Q: How can a nanobody hold a patch that mixes greasy side chains with charges of both signs? The target is mannose-1-phosphate guanylyltransferase from Bacteroidota, possibly one domain of it, and the binder is a 119-residue nanobody. Both are numbered sequentially along the chain shown.
Target sequence: MKPELKYIELKSGFGDTGPAWIGMAEFSKSGRTVYFNGKALKNSNAQGIAGNYYDIESGDEYWVSGIKKNGTDRHWAGGGKVMIDRNVVDLYLSLVDFNMLDKNRFDLVDILPTEKQKFAELENQKLN
Starting nanobody: QVQLVESGGGLVQPGGSLRLSCAASGSLSIMLETGWYRQAPGEQRESVASMYGGGLKTYADSVKGRFTISRDNAKNTVALQMNSLKPEDTAVYYCHAERYRFDGNYNYWGQGTQVTVSS

Modelled complex:
């Protein structure tokens, strides 16, 4: 499955005000796991309380979604800036209906590719 | 309407090196994917190397450790450094870019450049 630009928000411990990111996510071959920002997030299969994915190490729930054209990825009742990977800003702006980032809504960060190999044993521990 | 033009193909002996370059008429920084594909006679076109937004790079297993993709956003170019070339690398190599939009994706292809690895 190809890497995709995603909105990712930590939900455990927060309402709609938790840390949130926009960046390139990678996927397992099955598409069930999302690799992002040093984490492996597994699809909750609608079993989560606040999110649709969970961190396989910590159990924290995350919301993972595609990008909305109007930049309203965070719930309107929430708040806080969204951390966007500096290296995807041009791509992001090419998808949305505005042509510059509002500094009151976005912080520029650097998000390194996730080392997927370190999670292989955790994802395959049910071999027997 | 993005035009892609490849250069750097040719004939090389096994173990040799070539560097392919692709010039784009538009910005590559807005592309979801920029990369290289190849097609040998009678075979389907296959992905060789791709660079995604955020700097992610992927390689076909058959070229890992031998090929390196790079992109120069200021020059709007993407390059493929091919080392330790083998006869099985013989193919037409195509520059590719994909722009992802909410109504689907747009794919742009170059004309292709022949790479031949032979004694």

A: The binder has to cover the target's Met24, Leu91, Leu95, Pro3 and Pro113 while coping with Lys2, Lys68, Lys69, Glu26, Asp85 and Asp90 close by. A buried charge without a partner is costly, so each loop needs chemistry matched to its own corner. In the starting model, CDR1 places Ser29 and Ile30 by Asp90, where Ser29 hydrogen-bonds, and Leu32 against Met24. In CDR2, Tyr52 covers Lys2 and Pro3, while Leu56 sits among Pro3, Glu26 and Pro113. In CDR3, Glu98 forms a salt bridge with Lys2, and Phe102 lies over Lys69 and Leu95. All structures here, and every verdict on binding, come from computation; none has been checked by experiment.

Q: Start with CDR2. What does Gly54Ser do?

A: Gly54 sits close to the target's Met24, Asp85, Asn87 and Val88 but makes little contact with them. Predicted binding is reduced. Ser54 now rests on Met24, and its backbone hydrogen-bonds to Asn87, so the loss comes despite added contacts. Perhaps there is little room here for even a small side chain.

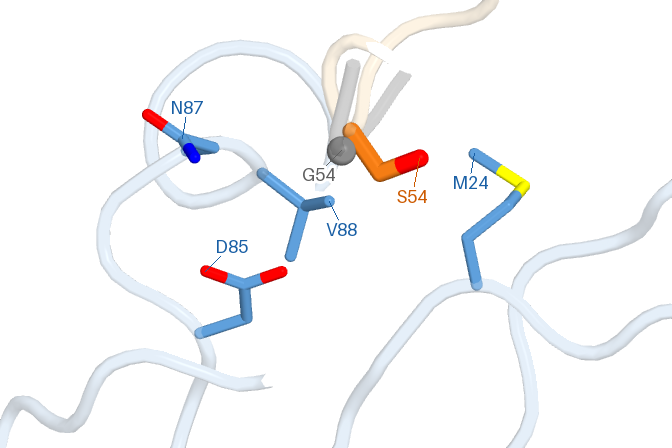
Gly54Ser in close-up, with the old residue gray, the new one orange and the target's Met24, Asp85, Asn87 and Val88 blue. Each close-up shows one of several predicted models, with close polar atoms joined by dashes; the text follows the consensus of the predictions, so the two can differ.

Q: The baseline is still the starting design, then. What about Met31Val in CDR1?

A: Met31 makes only slight contact with the target's Leu91. The mutation is predicted to destabilize the complex. The model gives no reliable placement for this mutant, so its contacts can't be read. Valine is shorter than methionine and may reach less far, but the contacts don't settle the matter.

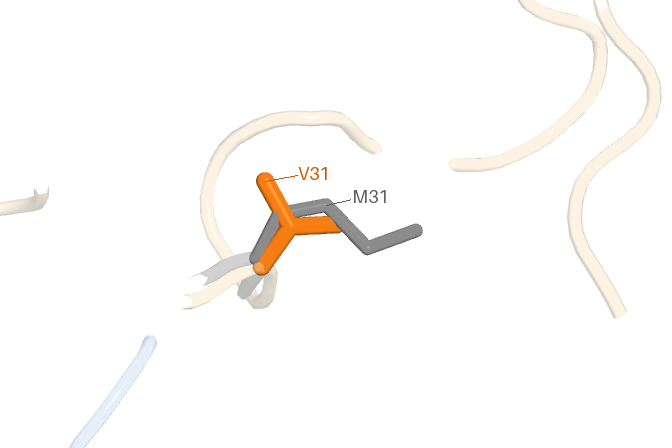
Met31Val in close-up, with no target residue near enough to be drawn.

Q: With the starting design still as baseline, how does Tyr52Glu fare?

A: Tyr52 lies across the target's Lys2 and Pro3. Predicted binding is sharply reduced. Glutamate might look like a natural partner for Lys2, yet no trustworthy pose emerges to show such a pairing. A likely reason is that a charged side chain can't replace the broad aromatic surface over Pro3.

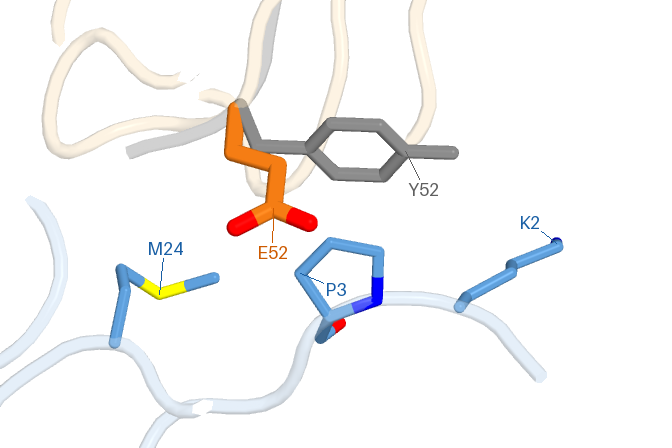
Tyr52Glu laid onto the earlier design's pose, near the target's Lys2, Pro3 and Met24.

Q: The baseline hasn't moved. In CDR3, what follows from Phe102Leu?

A: Phe102 covers the target's Lys69 and Leu95. This mutant is predicted to bind less well than the baseline. Leu102 keeps Lys69 but loses Leu95, while the binder's Leu56 picks up contact with Met24, which doesn't make up the difference. Leucine is smaller than phenylalanine and has no ring, so it probably covers less of this surface.

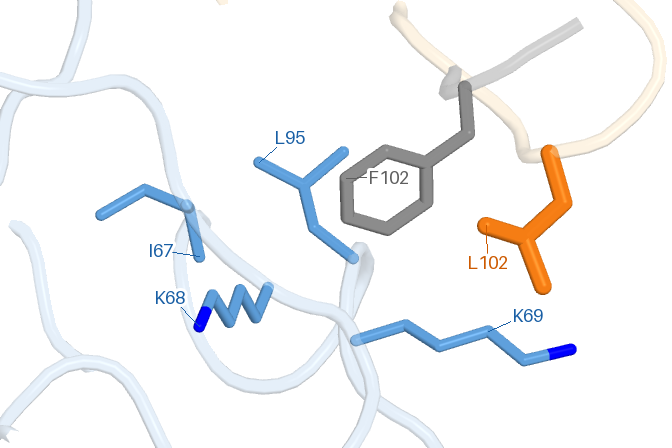
Phe102Leu in close-up, beside the target's Ile67, Lys68, Lys69 and Leu95.

Q: Back to position 52 in the same baseline: does Tyr52Phe, which removes only the hydroxyl, matter?

A: Tyr52 touches the target's Lys2 and Pro3 here. Predicted binding is essentially unchanged, and Phe52 covers the same two residues. The hydroxyl therefore seems to add little, leaving the ring as the probable source of this residue's value. The baseline keeps Tyr52.

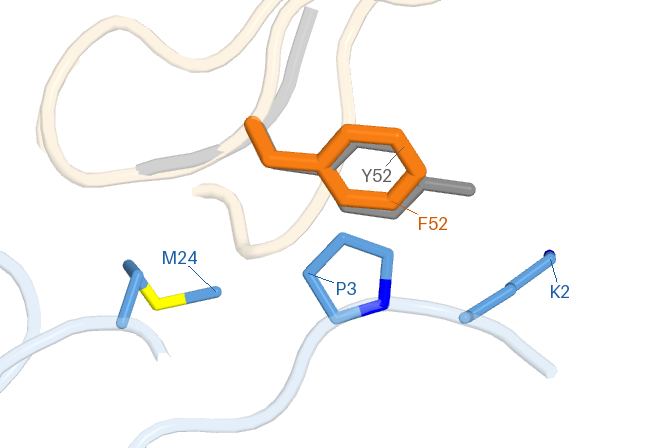
Tyr52Phe in close-up, with the target's Lys2, Pro3 and Met24.

Q: Next comes Leu56Ile, a change of shape with no change in size. What happens?

A: Leu56 sits against the target's Pro3, Glu26 and Pro113. Predicted binding is greatly improved, and Ile56 joins the baseline. It keeps all three neighbors and adds Met24. The branch nearer the backbone may suit this pocket better, although one extra contact hardly explains so large a gain.

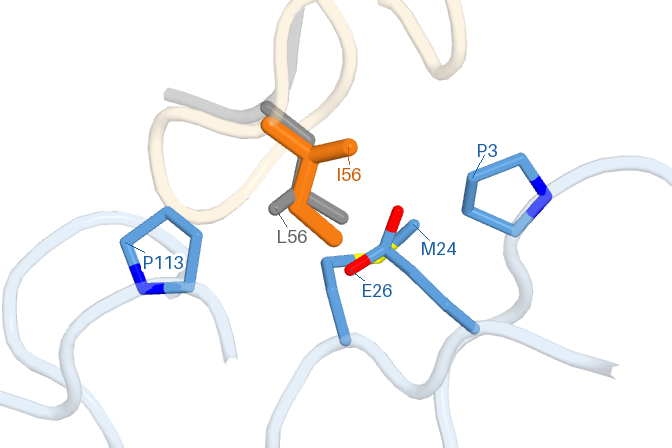
Leu56Ile in close-up, among the target's Pro3, Met24, Glu26 and Pro113.

Q: With Ile56 in place, how does Leu32Tyr do in CDR1?

A: In this baseline Leu32 touches the target's Lys2 and Met24. The mutant is predicted to bind less well, even though Tyr32 holds both residues, reaches Pro3 and hydrogen-bonds to Pro3's backbone. Meanwhile the binder's Tyr52 loses its contact with Lys2. The bulkier side chain may be crowding its neighbor, so that the new contacts come at the expense of an old one.

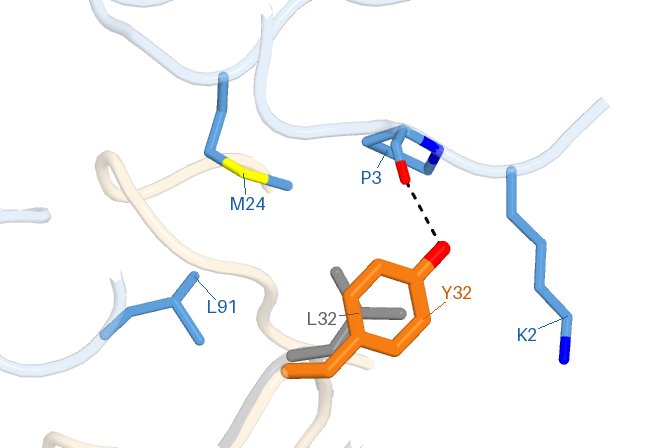
Leu32Tyr in close-up, near the target's Lys2, Pro3, Met24 and Leu91.

Q: Keeping the Ile56 baseline, what does Gly54Val change?

A: Gly54 lies near the target's Met24, Asp85, Asn87, Val88, Ile111 and Pro113, with only light contact. Predicted binding is reduced. Val54 leans on Asn87, a polar residue that gives a greasy side chain little in return. As with serine earlier, a side chain at this position seems to cost more than it brings.

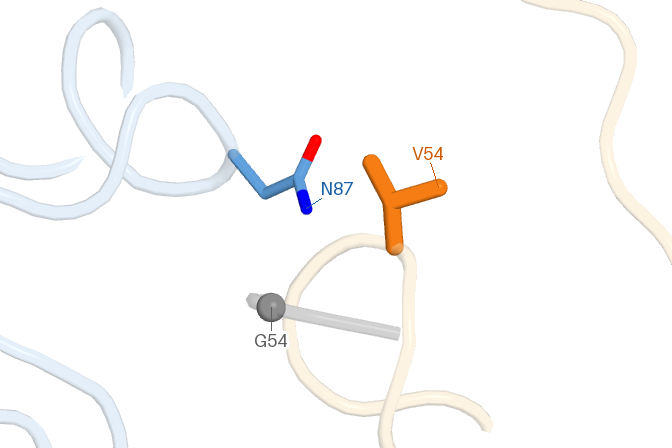
Gly54Val with the old binder laid onto the new pose, beside the target's Asn87.

Q: Glu26 lies beside position 56. Does Ile56His make use of it?

A: Ile56 packs among the target's Pro3, Met24, Glu26 and Pro113. The mutation is predicted to destabilize the complex severely. His56 does gain a hydrogen bond to Glu26, and it stays against Met24 and Pro113, but contact with Pro3 is gone. The likely reason is that a polar ring pays more to be buried here than one hydrogen bond returns.

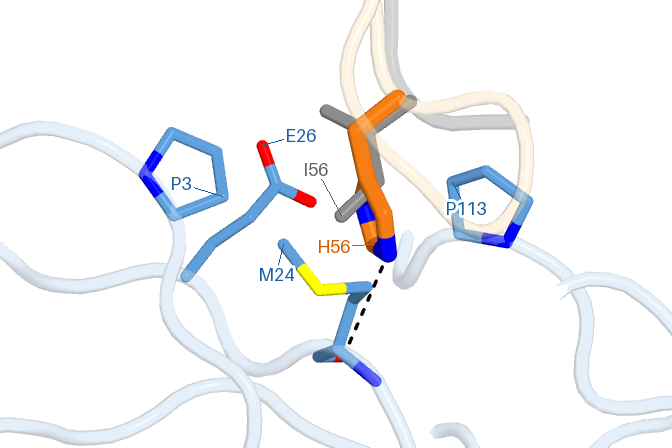
Ile56His in close-up, with the target's Pro3, Met24, Glu26 and Pro113.

Q: The baseline still carries Ile56 alone. What of Tyr52Trp?

A: Tyr52 covers the target's Lys2 and Pro3. Predicted binding is improved, and Trp52 is carried forward alongside Ile56. The residues touched are the same as before. Tryptophan's larger aromatic face may simply cover them more fully, which would fit phenylalanine's even result and glutamate's poor one.

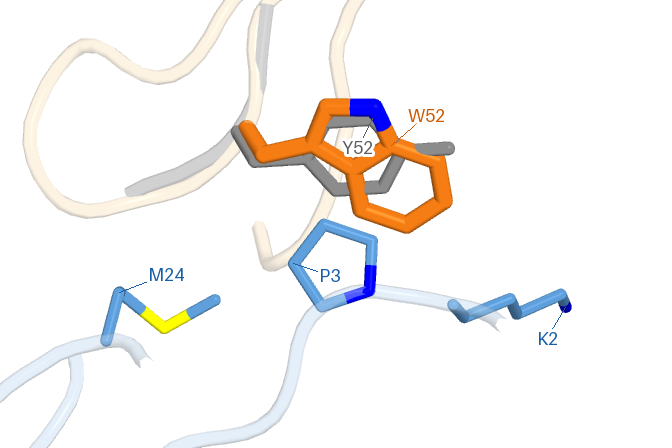
Tyr52Trp in close-up, over the target's Lys2 and Pro3, with Met24 nearby.

Q: From the baseline with Trp52 and Ile56, what does Gly53Glu do?

A: Gly53 is close to the target's Met24 and Val88 but makes little of either. Predicted binding falls steeply. No dependable pose is available for the mutant, so the fate of the new side chain is unknown. A long, charged group beside two greasy residues is a plausible cause.

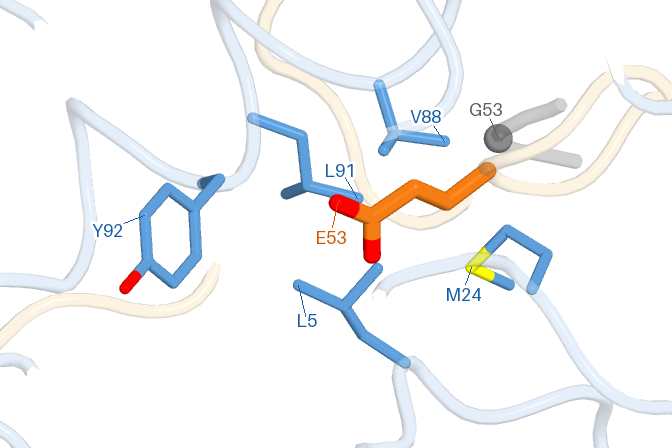
Gly53Glu laid onto the earlier design's pose, near the target's Leu5, Met24, Val88, Leu91 and Tyr92.

Q: With that baseline unchanged, how much depends on the side chain at 102? Take Phe102Gly.

A: Phe102 spans the target's Lys69 and Leu95. Removing its side chain is predicted to weaken binding. Gly102 retains only a faint touch on Lys69 and none on Leu95. The simplest reading is lost surface, and the leucine mutant, tried in the starting design, also gave up Leu95.

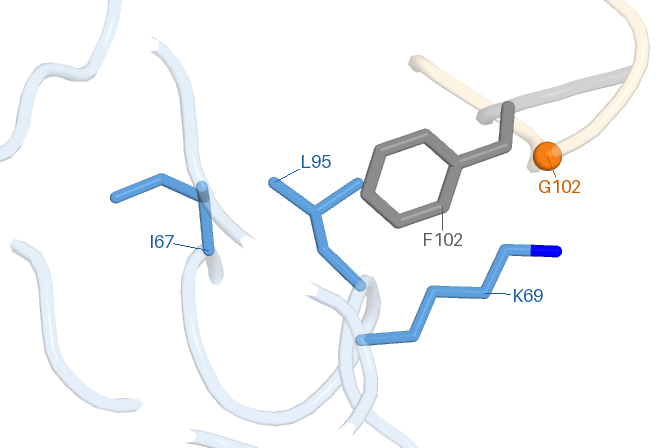
Phe102Gly in close-up, near the target's Ile67, Lys69 and Leu95.

Q: Next door, in the same baseline, does Arg101Asn matter?

A: Arg101 only grazes the target's Ser94 and Leu95. Predicted binding stays about the same. Asn101 still brushes Leu95 and no longer reaches Ser94. A residue with so little contact probably has little to lose, even when its positive charge goes. Arg101 remains in the baseline.

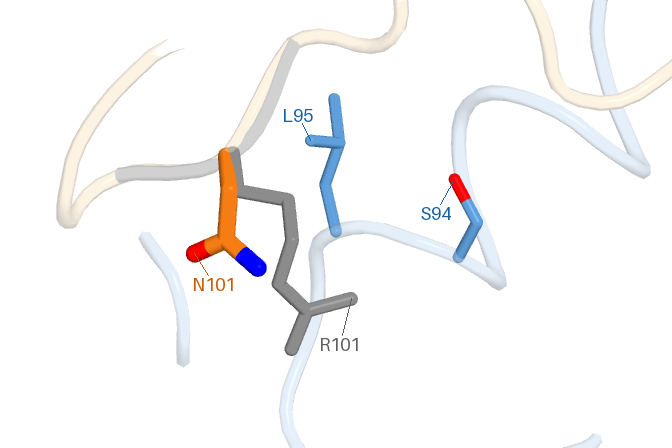
Arg101Asn in close-up, beside the target's Ser94 and Leu95.

Q: And Tyr100Trp, also in CDR3?

A: Tyr100 rests on the target's Leu95. The mutant is predicted to be on a par with the baseline, which keeps Tyr100. Trp100 rests on Leu95 too, with no new partner. The larger ring seems to find nothing more to cover here.

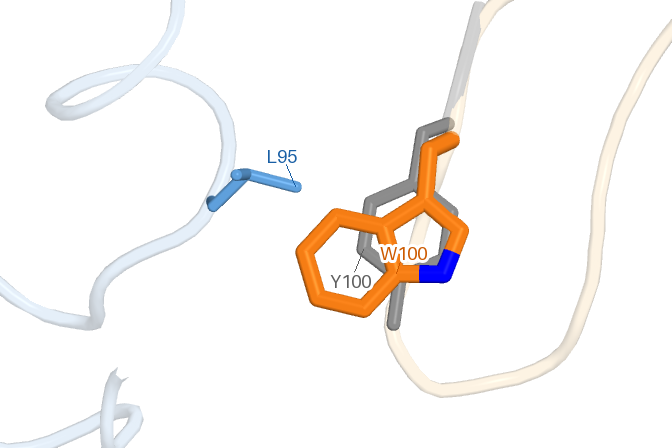
Tyr100Trp in close-up, against the target's Leu95.

Q: Gly54Ser was tried in the starting design. What does it do now that Trp52 and Ile56 are present?

A: Gly54 is still lightly placed near the target's Met24, Asp85, Asn87, Val88, Ile111 and Pro113. Predicted binding is reduced again, this time by a wide margin. Ser54 settles on Met24, while the binder's Ile56 loses Pro3. The added side chain may be disturbing the placement of Ile56, which would make it costlier in this baseline.

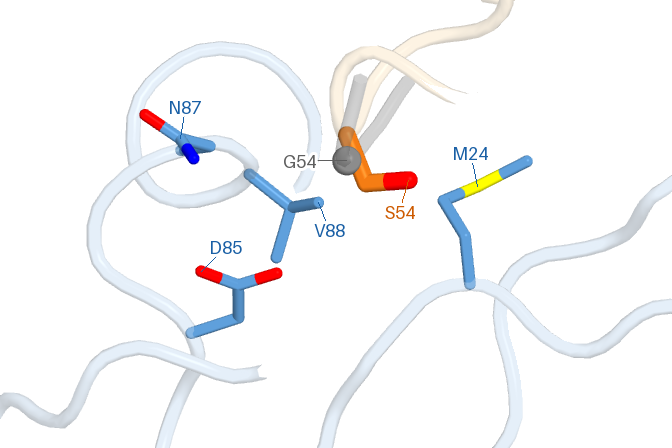
Gly54Ser in the later baseline, with the target's Met24, Asp85, Asn87 and Val88.

Q: Could an aromatic residue serve at position 56? The mutation is Ile56Tyr.

A: Ile56 touches the target's Pro3, Met24, Glu26 and Pro113. The mutant is predicted to bind far less well. Tyr56 hydrogen-bonds to Met24's backbone and keeps Met24, Glu26 and Pro113, yet it misses Pro3, as histidine did. Both are rings with polar groups, and this pocket appears to prefer a compact, greasy side chain.

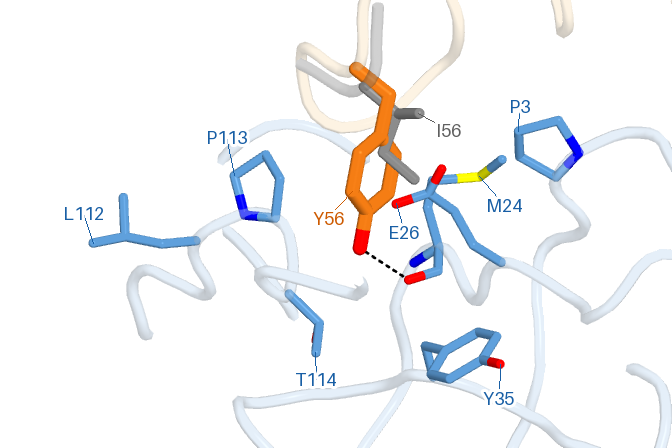
Ile56Tyr in close-up, among the target's Pro3, Met24, Glu26, Tyr35, Leu112, Pro113 and Thr114.

Q: With Trp52 and Ile56 still the baseline, what does Tyr100Leu bring?

A: Tyr100 contacts the target's Leu95. Predicted binding is improved, and Leu100 enters the baseline. It keeps Leu95 and adds Leu5 and Leu91. A flexible, wholly greasy side chain probably suits this cluster of leucines better than an aromatic ring.

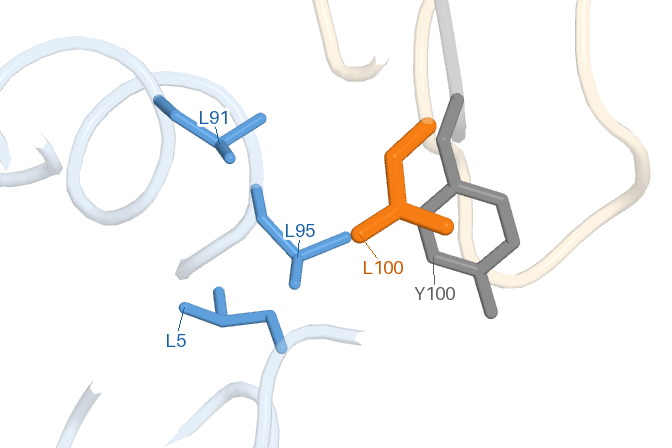
Tyr100Leu in close-up, with the target's Leu5, Leu91 and Leu95.

Q: Now the baseline has Trp52, Ile56 and Leu100. Does a positive charge work at position 53, as Gly53Lys?

A: Gly53 lies near the target's Met24, Val88 and Leu91, with little real contact. The mutation is predicted to destabilize the complex strongly. Once more the model offers no reliable pose. Since glutamate also does badly here, the sign of the charge is unlikely to be the whole story; a long, charged side chain may just fit poorly.

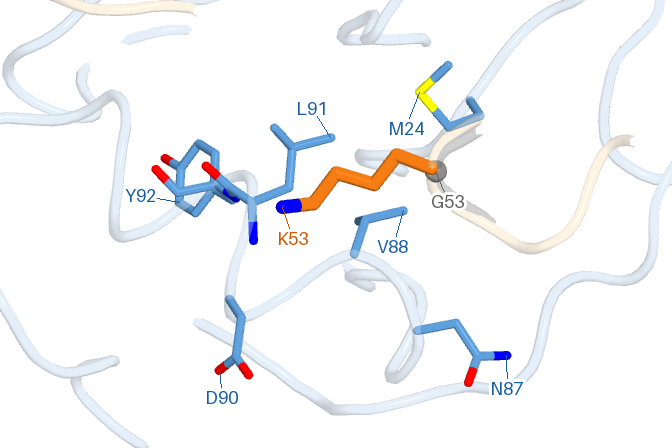
Gly53Lys laid onto the earlier design's pose, near the target's Met24, Asn87, Val88, Asp90, Leu91 and Tyr92.

Q: Which design stands as the overall best?

A: It is the baseline carrying Tyr52Trp/Leu56Ile/Tyr100Leu, and its predicted binding is far better than the starting design's.
Final nanobody: QVQLVESGGGLVQPGGSLRLSCAASGSLSIMLETGWYRQAPGEQRESVASMWGGGIKTYADSVKGRFTISRDNAKNTVALQMNSLKPEDTAVYYCHAERLRFDGNYNYWGQGTQVTVSS

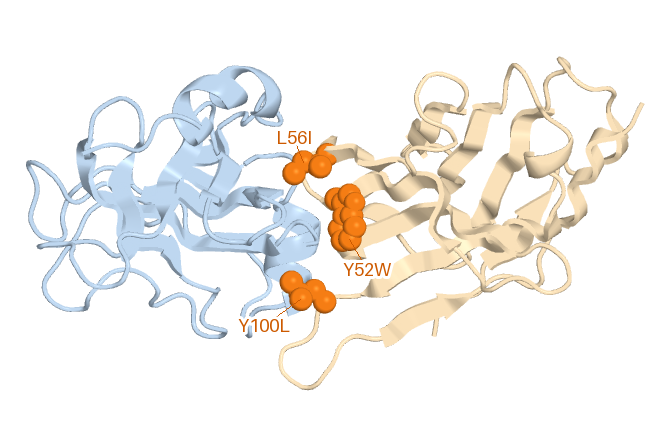
The whole final complex, with the target pale blue, the nanobody pale orange and the side chains that differ from the start shown as orange spheres.

Q: What, then, does this target want from a binder?

A: The predictions favor a greasy core with polar contacts at its edges. At 56, the pocket formed by the target's Pro3, Met24, Glu26 and Pro113 favors isoleucine over leucine, and histidine or tyrosine is best avoided even though each gains a hydrogen bond. At 52, a flat aromatic should cover Lys2 and Pro3: tryptophan is favored over tyrosine, phenylalanine matches tyrosine, and glutamate does badly. At 100, leucine suits Leu5, Leu91 and Leu95 better than tyrosine or tryptophan.

Phe102 is worth keeping. In the final model it covers Ile67, Lys68, Lys69 and Leu95, and both smaller replacements are predicted to weaken binding. Leu32 against Met24 is favored over tyrosine, and Met31 over valine, though the reason for the latter is unclear. Position 101 tolerates the one change tried. Glycine is the safe choice at 53 and 54, where every side chain tried is predicted to hurt. Ser29 with Asp90 and Glu98 with Lys2 supply polar contacts in the final model, but neither was mutated, so their importance is untested.

The broader lesson is to judge a new contact by what it displaces. Several mutants here gain a hydrogen bond and are still predicted to bind less well.